The target here is the human U6 snRNA-associated Sm-like protein LSm3, a member of a ring-forming family of RNA-binding proteins. The chain modelled was: MSTAASPAAPAATTNPPVQSSVEEPLDLVRLSLDENIYVKLRGDRELRGKLHAFDQHLNMVLGDVEENVTHVDLNPETQEEIVRTTSRKVDMLFVRGDGVILVSPPAKAV

The binder is a 92-residue helical miniprotein, and the starting design was: QSSDEDEARTFLFVLQGLAYILYRGHGRGDIRKARKEAQEFLENARSQGIDIMSEEEFDEMMEMLENGDFAAVIEFLQQIKDDYLYFYFPNQ

Computed backbone of the complex, before any changes:
């Protein structure tokens, strides 16, 4: 399967940026997407935020991030599972690509 | 060998992500927010195994930005990139 050039962008007529080898400090400025996405990470960790940039290994710069981490603990008296969710906000987050399970693309008009 | 190349690419990506954050902060004139965003970004990168600068280097860089000298910031980041590449690929 050859590489398809057009997973849809919000304005249906533009090719999505292809994150290539990045050589200069400011290269990501030219490739910013500014789209909200959902990212599922290993360990019951989920992110919702604005995708500023990414590369072919799914390293990402996310902004305005809400991180949700789900913990499962046991009540020592009843042995029941206790599910708790930790939520936090991060203004700018580096996401290491090798921990990414799933990325949901932004919603778009076709 | 391929592991070293992947680590180098990730290092450079974090450096470029930082430059992007500071560029936005410089353009918007919101240096305090840029410092917060840059600090959070680098701390999160460090927790994921990528440490591109010391706290002293970070403070030095942010002083350049606070003085309005974005060109100095970019030169600072270029030096970090060049030092990293020289250390791992010294023949070039």

Two of its helices did most of the work. From helix 1, F13 sat in a pocket lined by the target's L28, F54, D55, N59, M60, V61 and F94, while E7 formed a salt bridge with the target's R96. R9 hydrogen-bonded to the target's H57, and Y20 did the same with H52. Helix 2 lay along the target strand running from V90 to V95: F41 rested against V61, M92, L93 and F94, K36 paired with D91, and Q48 hydrogen-bonded to the backbone of F94 and R96. Helix 4 added a few contacts with the target's E23 to L26. Everything described here, structures and outcomes alike, comes from computer prediction, not measurement, and real binding may differ.

Trial 1 combined three changes to the starting design: E7H, Y23L and F41W. Together, they were predicted to reduce affinity for the target by a wide margin, so none was kept. E7 had the salt bridge with the target's R96, Y23 lay against L26 and V29, and F41 filled its hydrophobic site. The variant's own placement was too uncertain to read new contacts. Histidine is a poor replacement for a negative charge facing arginine, which may have contributed, but the trial cannot separate the three.

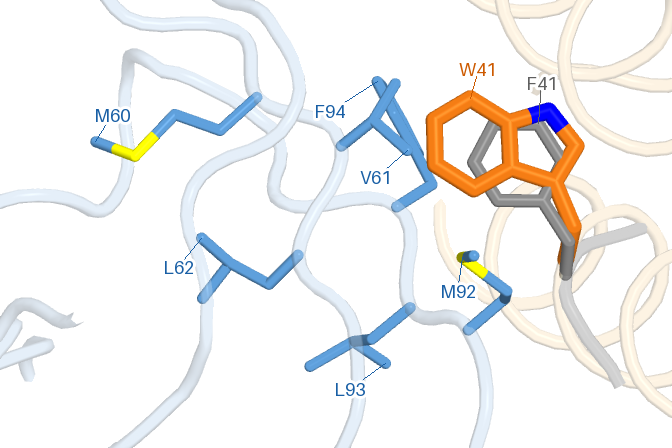
Close-up of F41W, laid onto the earlier design's pose, with the old side chain in gray, the new one in orange and target residues including V61, M92 and F94 in blue. These views use one predicted model apiece and draw its polar contacts as dashes; the description keeps to bonds found in a majority of the models.

Trial 2 went back to the starting design and made E40F, F41L and I74M. Relative to the incumbent, the set was predicted to weaken the association with the target greatly, and it was dropped. E40 had hydrogen-bonded to the backbone of the target's D91, I74 had touched L26 from helix 4, and F41 had its four hydrophobic neighbors. Phenylalanine's side chain cannot make E40's hydrogen bond, and leucine lacks F41's aromatic ring; either loss could matter. No reliable contacts were available for the variant.

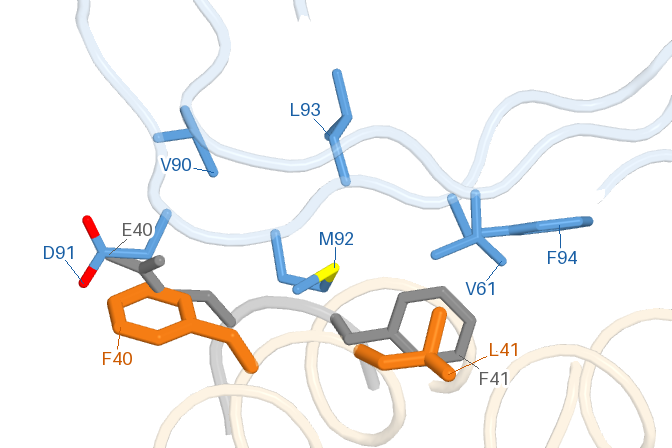
Close-up of F41L and E40F with the target's V61, V90, D91, M92, L93 and F94.

Trial 3 tested Q16M, E40D and L77F. With these introduced into the incumbent, binding was predicted to be weakened, though less drastically, and the starting design stayed in place. Q16 had hydrogen-bonded to the backbone of the target's E24, a bond methionine's side chain is poorly suited to replace. E40D kept the negative charge on a shorter side chain, and L77 had only grazed P25. The new pose was unclear, so the blame stays shared.

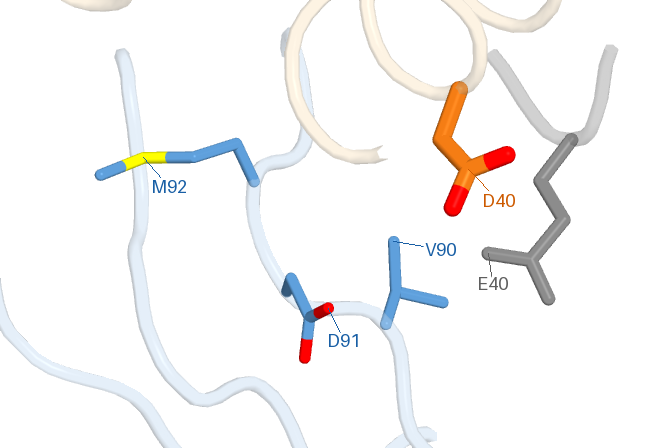
Close-up of E40D with the target's V90, D91 and M92.

Trial 4 made a single change, E7W. The substitution was predicted to reduce affinity for the target strongly, and E7 was retained. Here the effect belongs to one position: glutamate had paired with the target's R96, and neutral tryptophan cannot form that salt bridge. Its loss is the likely reason, although the variant's contacts could not be resolved.

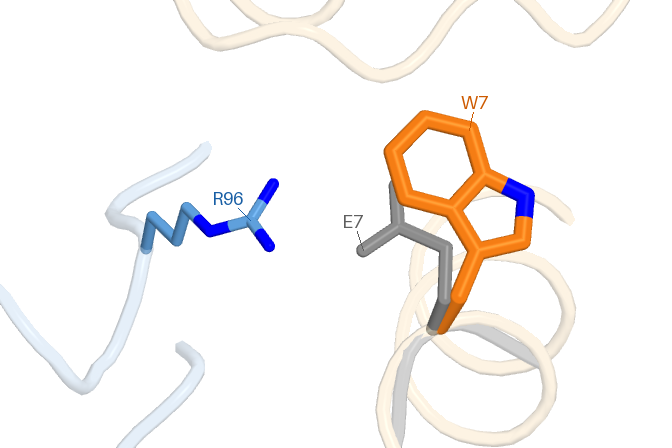
Close-up of E7W, laid onto the earlier design's pose, with the target's R96.

Trial 5 was Y20I, also alone. Relative to the incumbent, Y20I was predicted to weaken the association with the target, and it was not carried forward. Y20 had both rested against the target's H52 and hydrogen-bonded to it, with V29 nearby. Isoleucine is greasy but has no hydroxyl and no ring, so it probably gave up the polar half of that contact. The model offered no dependable view of what replaced it.

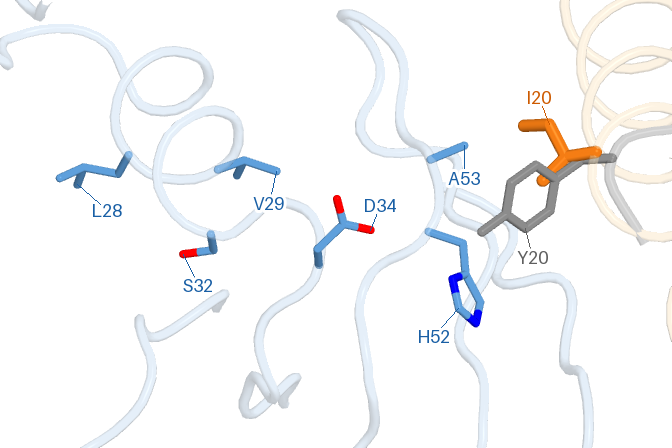
Close-up of Y20I with target residues including L28, V29 and H52.

Trial 6 replaced a helix 2 asparagine with a smaller polar residue, N44S. With this change introduced into the incumbent, binding was predicted to be greatly improved, and the S44 design became the new incumbent. N44 had only leaned on the target's L93. S44 kept that contact and added a side-chain hydrogen bond to the backbone of F94, while neighboring F41 gained a backbone-to-backbone hydrogen bond with M92. A compact polar side chain may let the helix sit well against the strand.

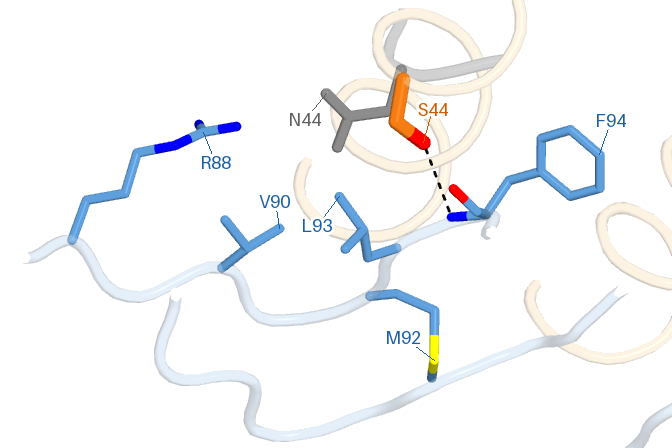
Close-up of N44S with target residues including M92, L93 and F94.

Trial 7 worked from the S44 design and made D6Q, R24H and S44Y. The combination was predicted to reduce affinity for the target severely, so the incumbent held. D6 had made only light contact with the target's H57, and R24 with H52 and M92. S44 had the more substantial role, touching L93 and bonding to F94's backbone. Tyrosine is far bulkier than serine and may not fit there, but the variant's placement was uncertain and the changes were not separated.

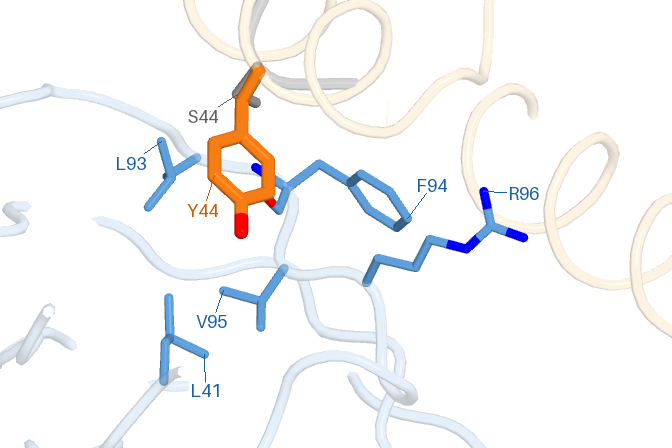
Close-up of S44Y, laid onto the earlier design's pose, with target residues including L93, F94 and R96.

Trial 8 was F41I by itself. Relative to the incumbent, F41I was predicted to weaken the association with the target markedly, and F41 stayed. The phenylalanine had covered the target's V61, M92, L93 and F94. Isoleucine is hydrophobic too, so greasiness alone seems not to be enough; the missing aromatic ring is a plausible cause. The variant's contacts could not be read with confidence.

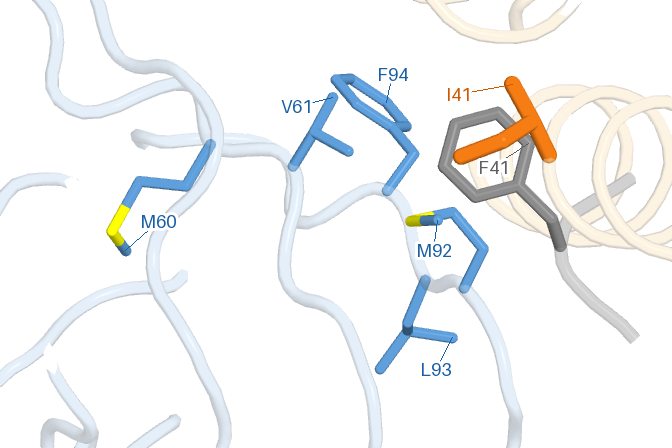
Close-up of F41I with the target's M60, V61, M92, L93 and F94.

Trial 9 put an even smaller side chain at the same place, F41V. With it in the incumbent, binding was predicted to be much weakened, and the change was rejected. This time the contacts were clear: V41 touched only the target's M92, losing V61, L93 and F94 as well as the backbone hydrogen bond with M92. F13 picked up a contact with A53, which evidently did not compensate. Valine is probably too small to cover this surface.

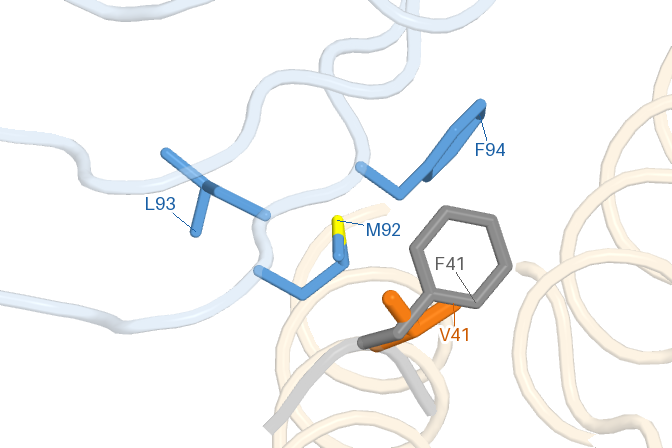
Close-up of F41V, with the old binder laid onto the new pose, and the target's M92, L93 and F94.

Trial 10 grouped V14H, G17A and E40D. The set was predicted to reduce affinity for the target by a large amount, leaving the incumbent in place. V14 had rested against the target's F94, G17 had lain close to V61, and E40 had bonded to D91's backbone. Histidine brings polarity to a hydrophobic contact, one possible problem among three. The model could not settle the variant's interface.

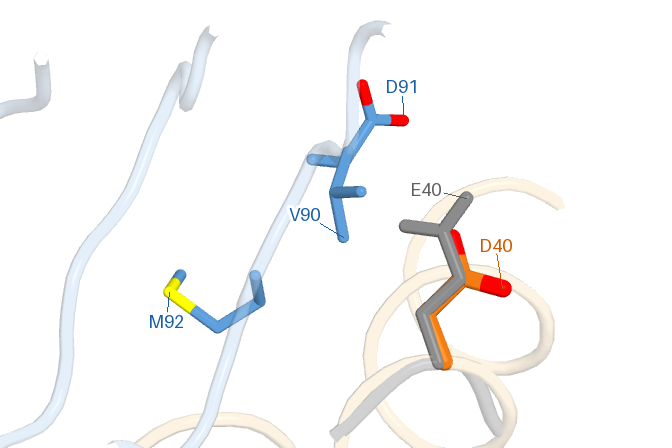
Close-up of E40D, laid onto the earlier design's pose, with the target's V90, D91 and M92.

Trial 11 isolated position 40 with E40Q. Relative to the incumbent, E40Q was predicted to leave the association with the target essentially unaltered, and E40 was kept. Glutamine removed a negative charge sitting near the target's D91, yet still touched V90 and D91 and still hydrogen-bonded to D91's backbone. The pose shifted, and K36 gained an extra contact with D91. Keeping the hydrogen bond may be why so little changed, with relief from the like charges bringing no visible benefit.

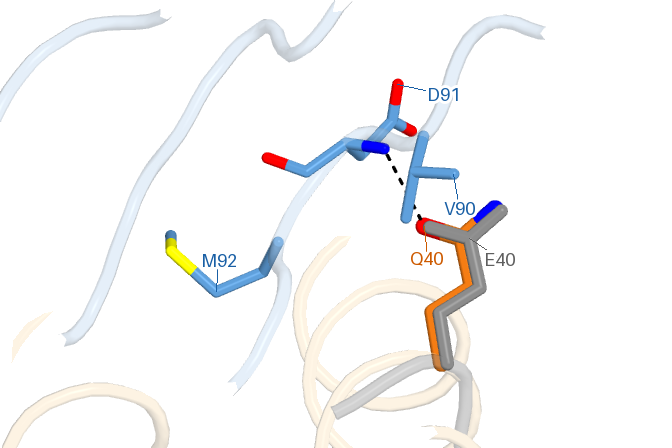
Close-up of E40Q with the target's V90, D91 and M92.

Trial 12 trimmed a neighboring side chain, E37A. When it was introduced into the incumbent, binding was predicted to be weakened, and the change was set aside. E37 had rested against the target's M92; A37 still did, and touched D91 too. The loss appeared next door, where K36 no longer formed its salt bridge with D91. That missing charge pair is the likeliest explanation the contacts offer.

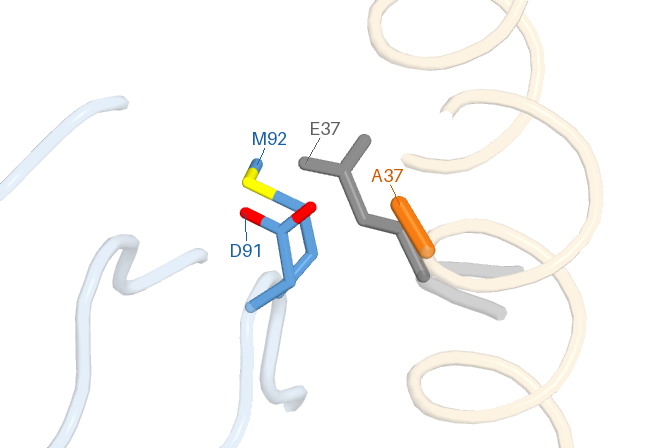
Close-up of E37A with the target's D91 and M92.

Trial 13 moved to the binder's C-terminal tail with P90A. The substitution was predicted to be neutral with respect to affinity for the target, and it was not adopted. Neither the proline nor the alanine held any lasting contact with the target, which fits the flat result.

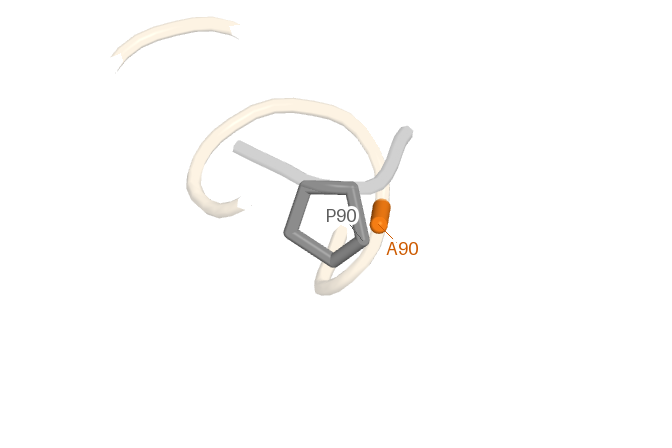
Close-up of P90A, where no target residue is close enough to be drawn.

Trial 14 joined Y20W, E37Y and F41V. Relative to the incumbent, the trio was predicted to weaken the association with the target heavily, and it was discarded. Y20 had its hydrogen bond to the target's H52, E37 its contact with M92, and F41 its broad hydrophobic patch. F41V had already been predicted to be very harmful alone, so it could account for much of this. The effects of Y20W and E37Y remain unknown, as the new pose was unreliable.

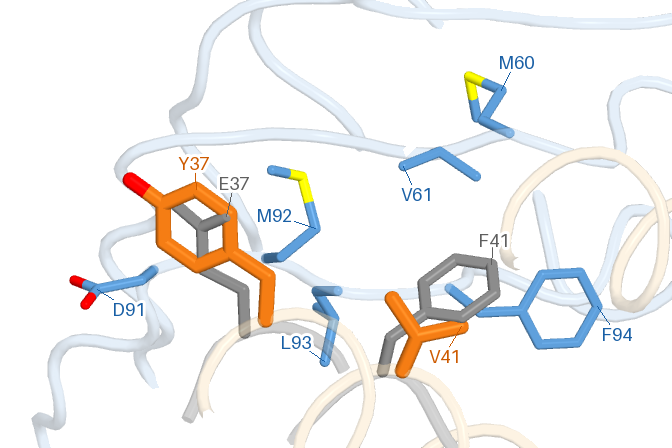
Close-up of F41V and E37Y with target residues including V61, D91, M92 and F94.

Trial 15 brought together E40Q, A45E and Q48N. With all three in the incumbent, binding was predicted to be far weaker, and none was carried forward. E40Q had looked neutral alone, which points toward the other two. A45 had sat against the target's F94, where glutamate would place a charge beside an aromatic ring. Q48 had hydrogen-bonded through its side chain to the backbone of F94 and R96, and asparagine is shorter. Which mattered more is unresolved, as is the variant's pose.

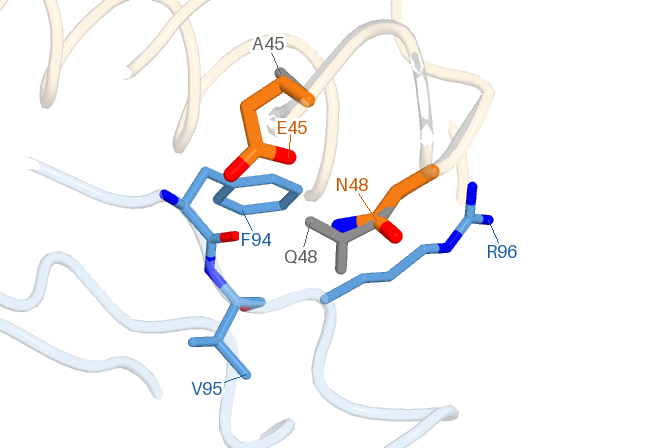
Close-up of Q48N and A45E, laid onto the earlier design's pose, with the target's F94, V95 and R96.

Trial 16 changed R9H, F13L and F41M. The combination was predicted to reduce affinity for the target drastically, and the incumbent survived. R9 had hydrogen-bonded to the target's H57, while F13 and F41 were the two large aromatic anchors. Leucine and methionine are hydrophobic but not aromatic, so losing both rings may well have hurt. No trustworthy contacts emerged for the variant, and R9H cannot be judged separately.

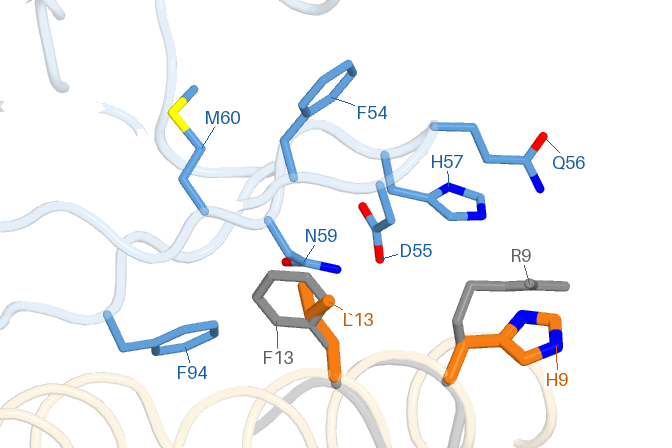
Close-up of F13L and R9H, laid onto the earlier design's pose, with target residues including F54, H57, N59 and F94.

Trial 17 combined R9E, A19M and F89E. Relative to the incumbent, the set was predicted to strengthen the association with the target, and all three changes were carried forward. E9 kept both the hydrogen bond to the target's H57 and the contact against it, with the charge reversed; a negative side chain can suit histidine. Positions 19 and 89 had no lasting target contact before or after. Elsewhere, T10 gained a hydrogen bond to N59 and F13 a contact with A53. The trial does not show which change was responsible.

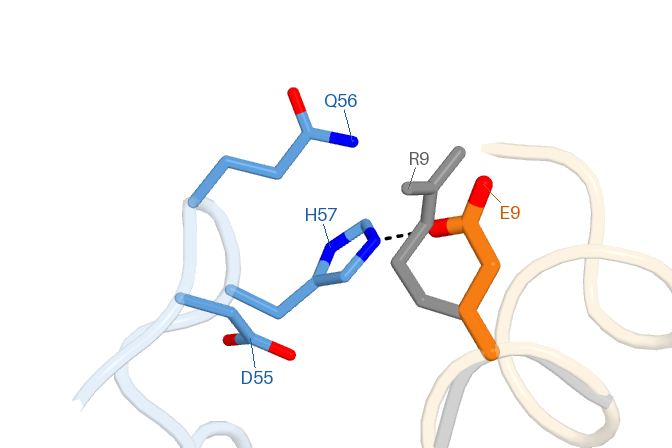
Close-up of R9E with the target's D55, Q56 and H57.

That last variant was the best design overall, predicted to bind far better than the start, from which it differs by R9E, A19M, N44S and F89E: QSSDEDEAETFLFVLQGLMYILYRGHGRGDIRKARKEAQEFLESARSQGIDIMSEEEFDEMMEMLENGDFAAVIEFLQQIKDDYLYFYEPNQ

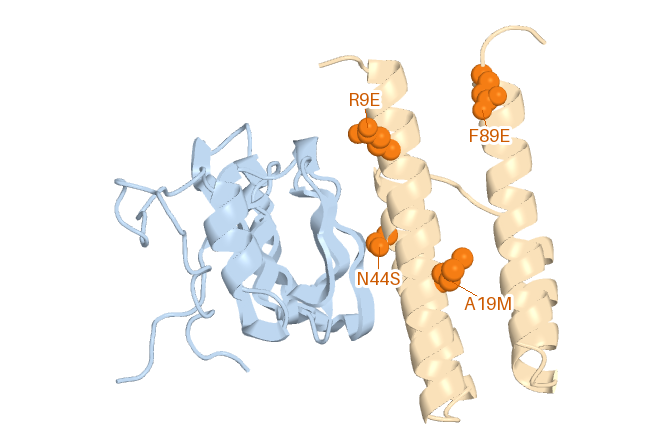
The whole final complex, with the target in pale blue, the binder in pale orange and the side chains that differ from the start as orange spheres.

What does this face of LSm3 want from a binder? The predictions favor a phenylalanine at 41 above all, set against V61, M92, L93 and F94: isoleucine and valine each failed alone, while tryptophan, leucine and methionine appeared only in losing groups. F13 fills the neighboring pocket and looks worth keeping, though its one replacement was never tested alone. Position 44 favors a small polar residue such as serine, which can reach F94's backbone; tyrosine there is a doubtful choice.

Around that core, charge and hydrogen bonding matter. Position 7 should stay negative to face R96, and K36 should keep its partner D91, which makes E37 worth preserving too. Position 20 favors tyrosine for H52. Position 40 needs a side chain that can bond to D91's backbone, and glutamate and glutamine seem interchangeable there; aspartate appeared only in losing groups. Glutamate is acceptable at position 9 beside H57, though its own benefit is unproven. Leaving A45 and Q48 alone is the cautious course, since their changes were only tested together. Helix 4's early contacts are absent from the final interface, so the prediction rests on helices 1 and 2. The things to avoid are shrinking the aromatic anchor at 41, removing the charge at 7, and expecting gains from tail positions such as 90 that never meet the target.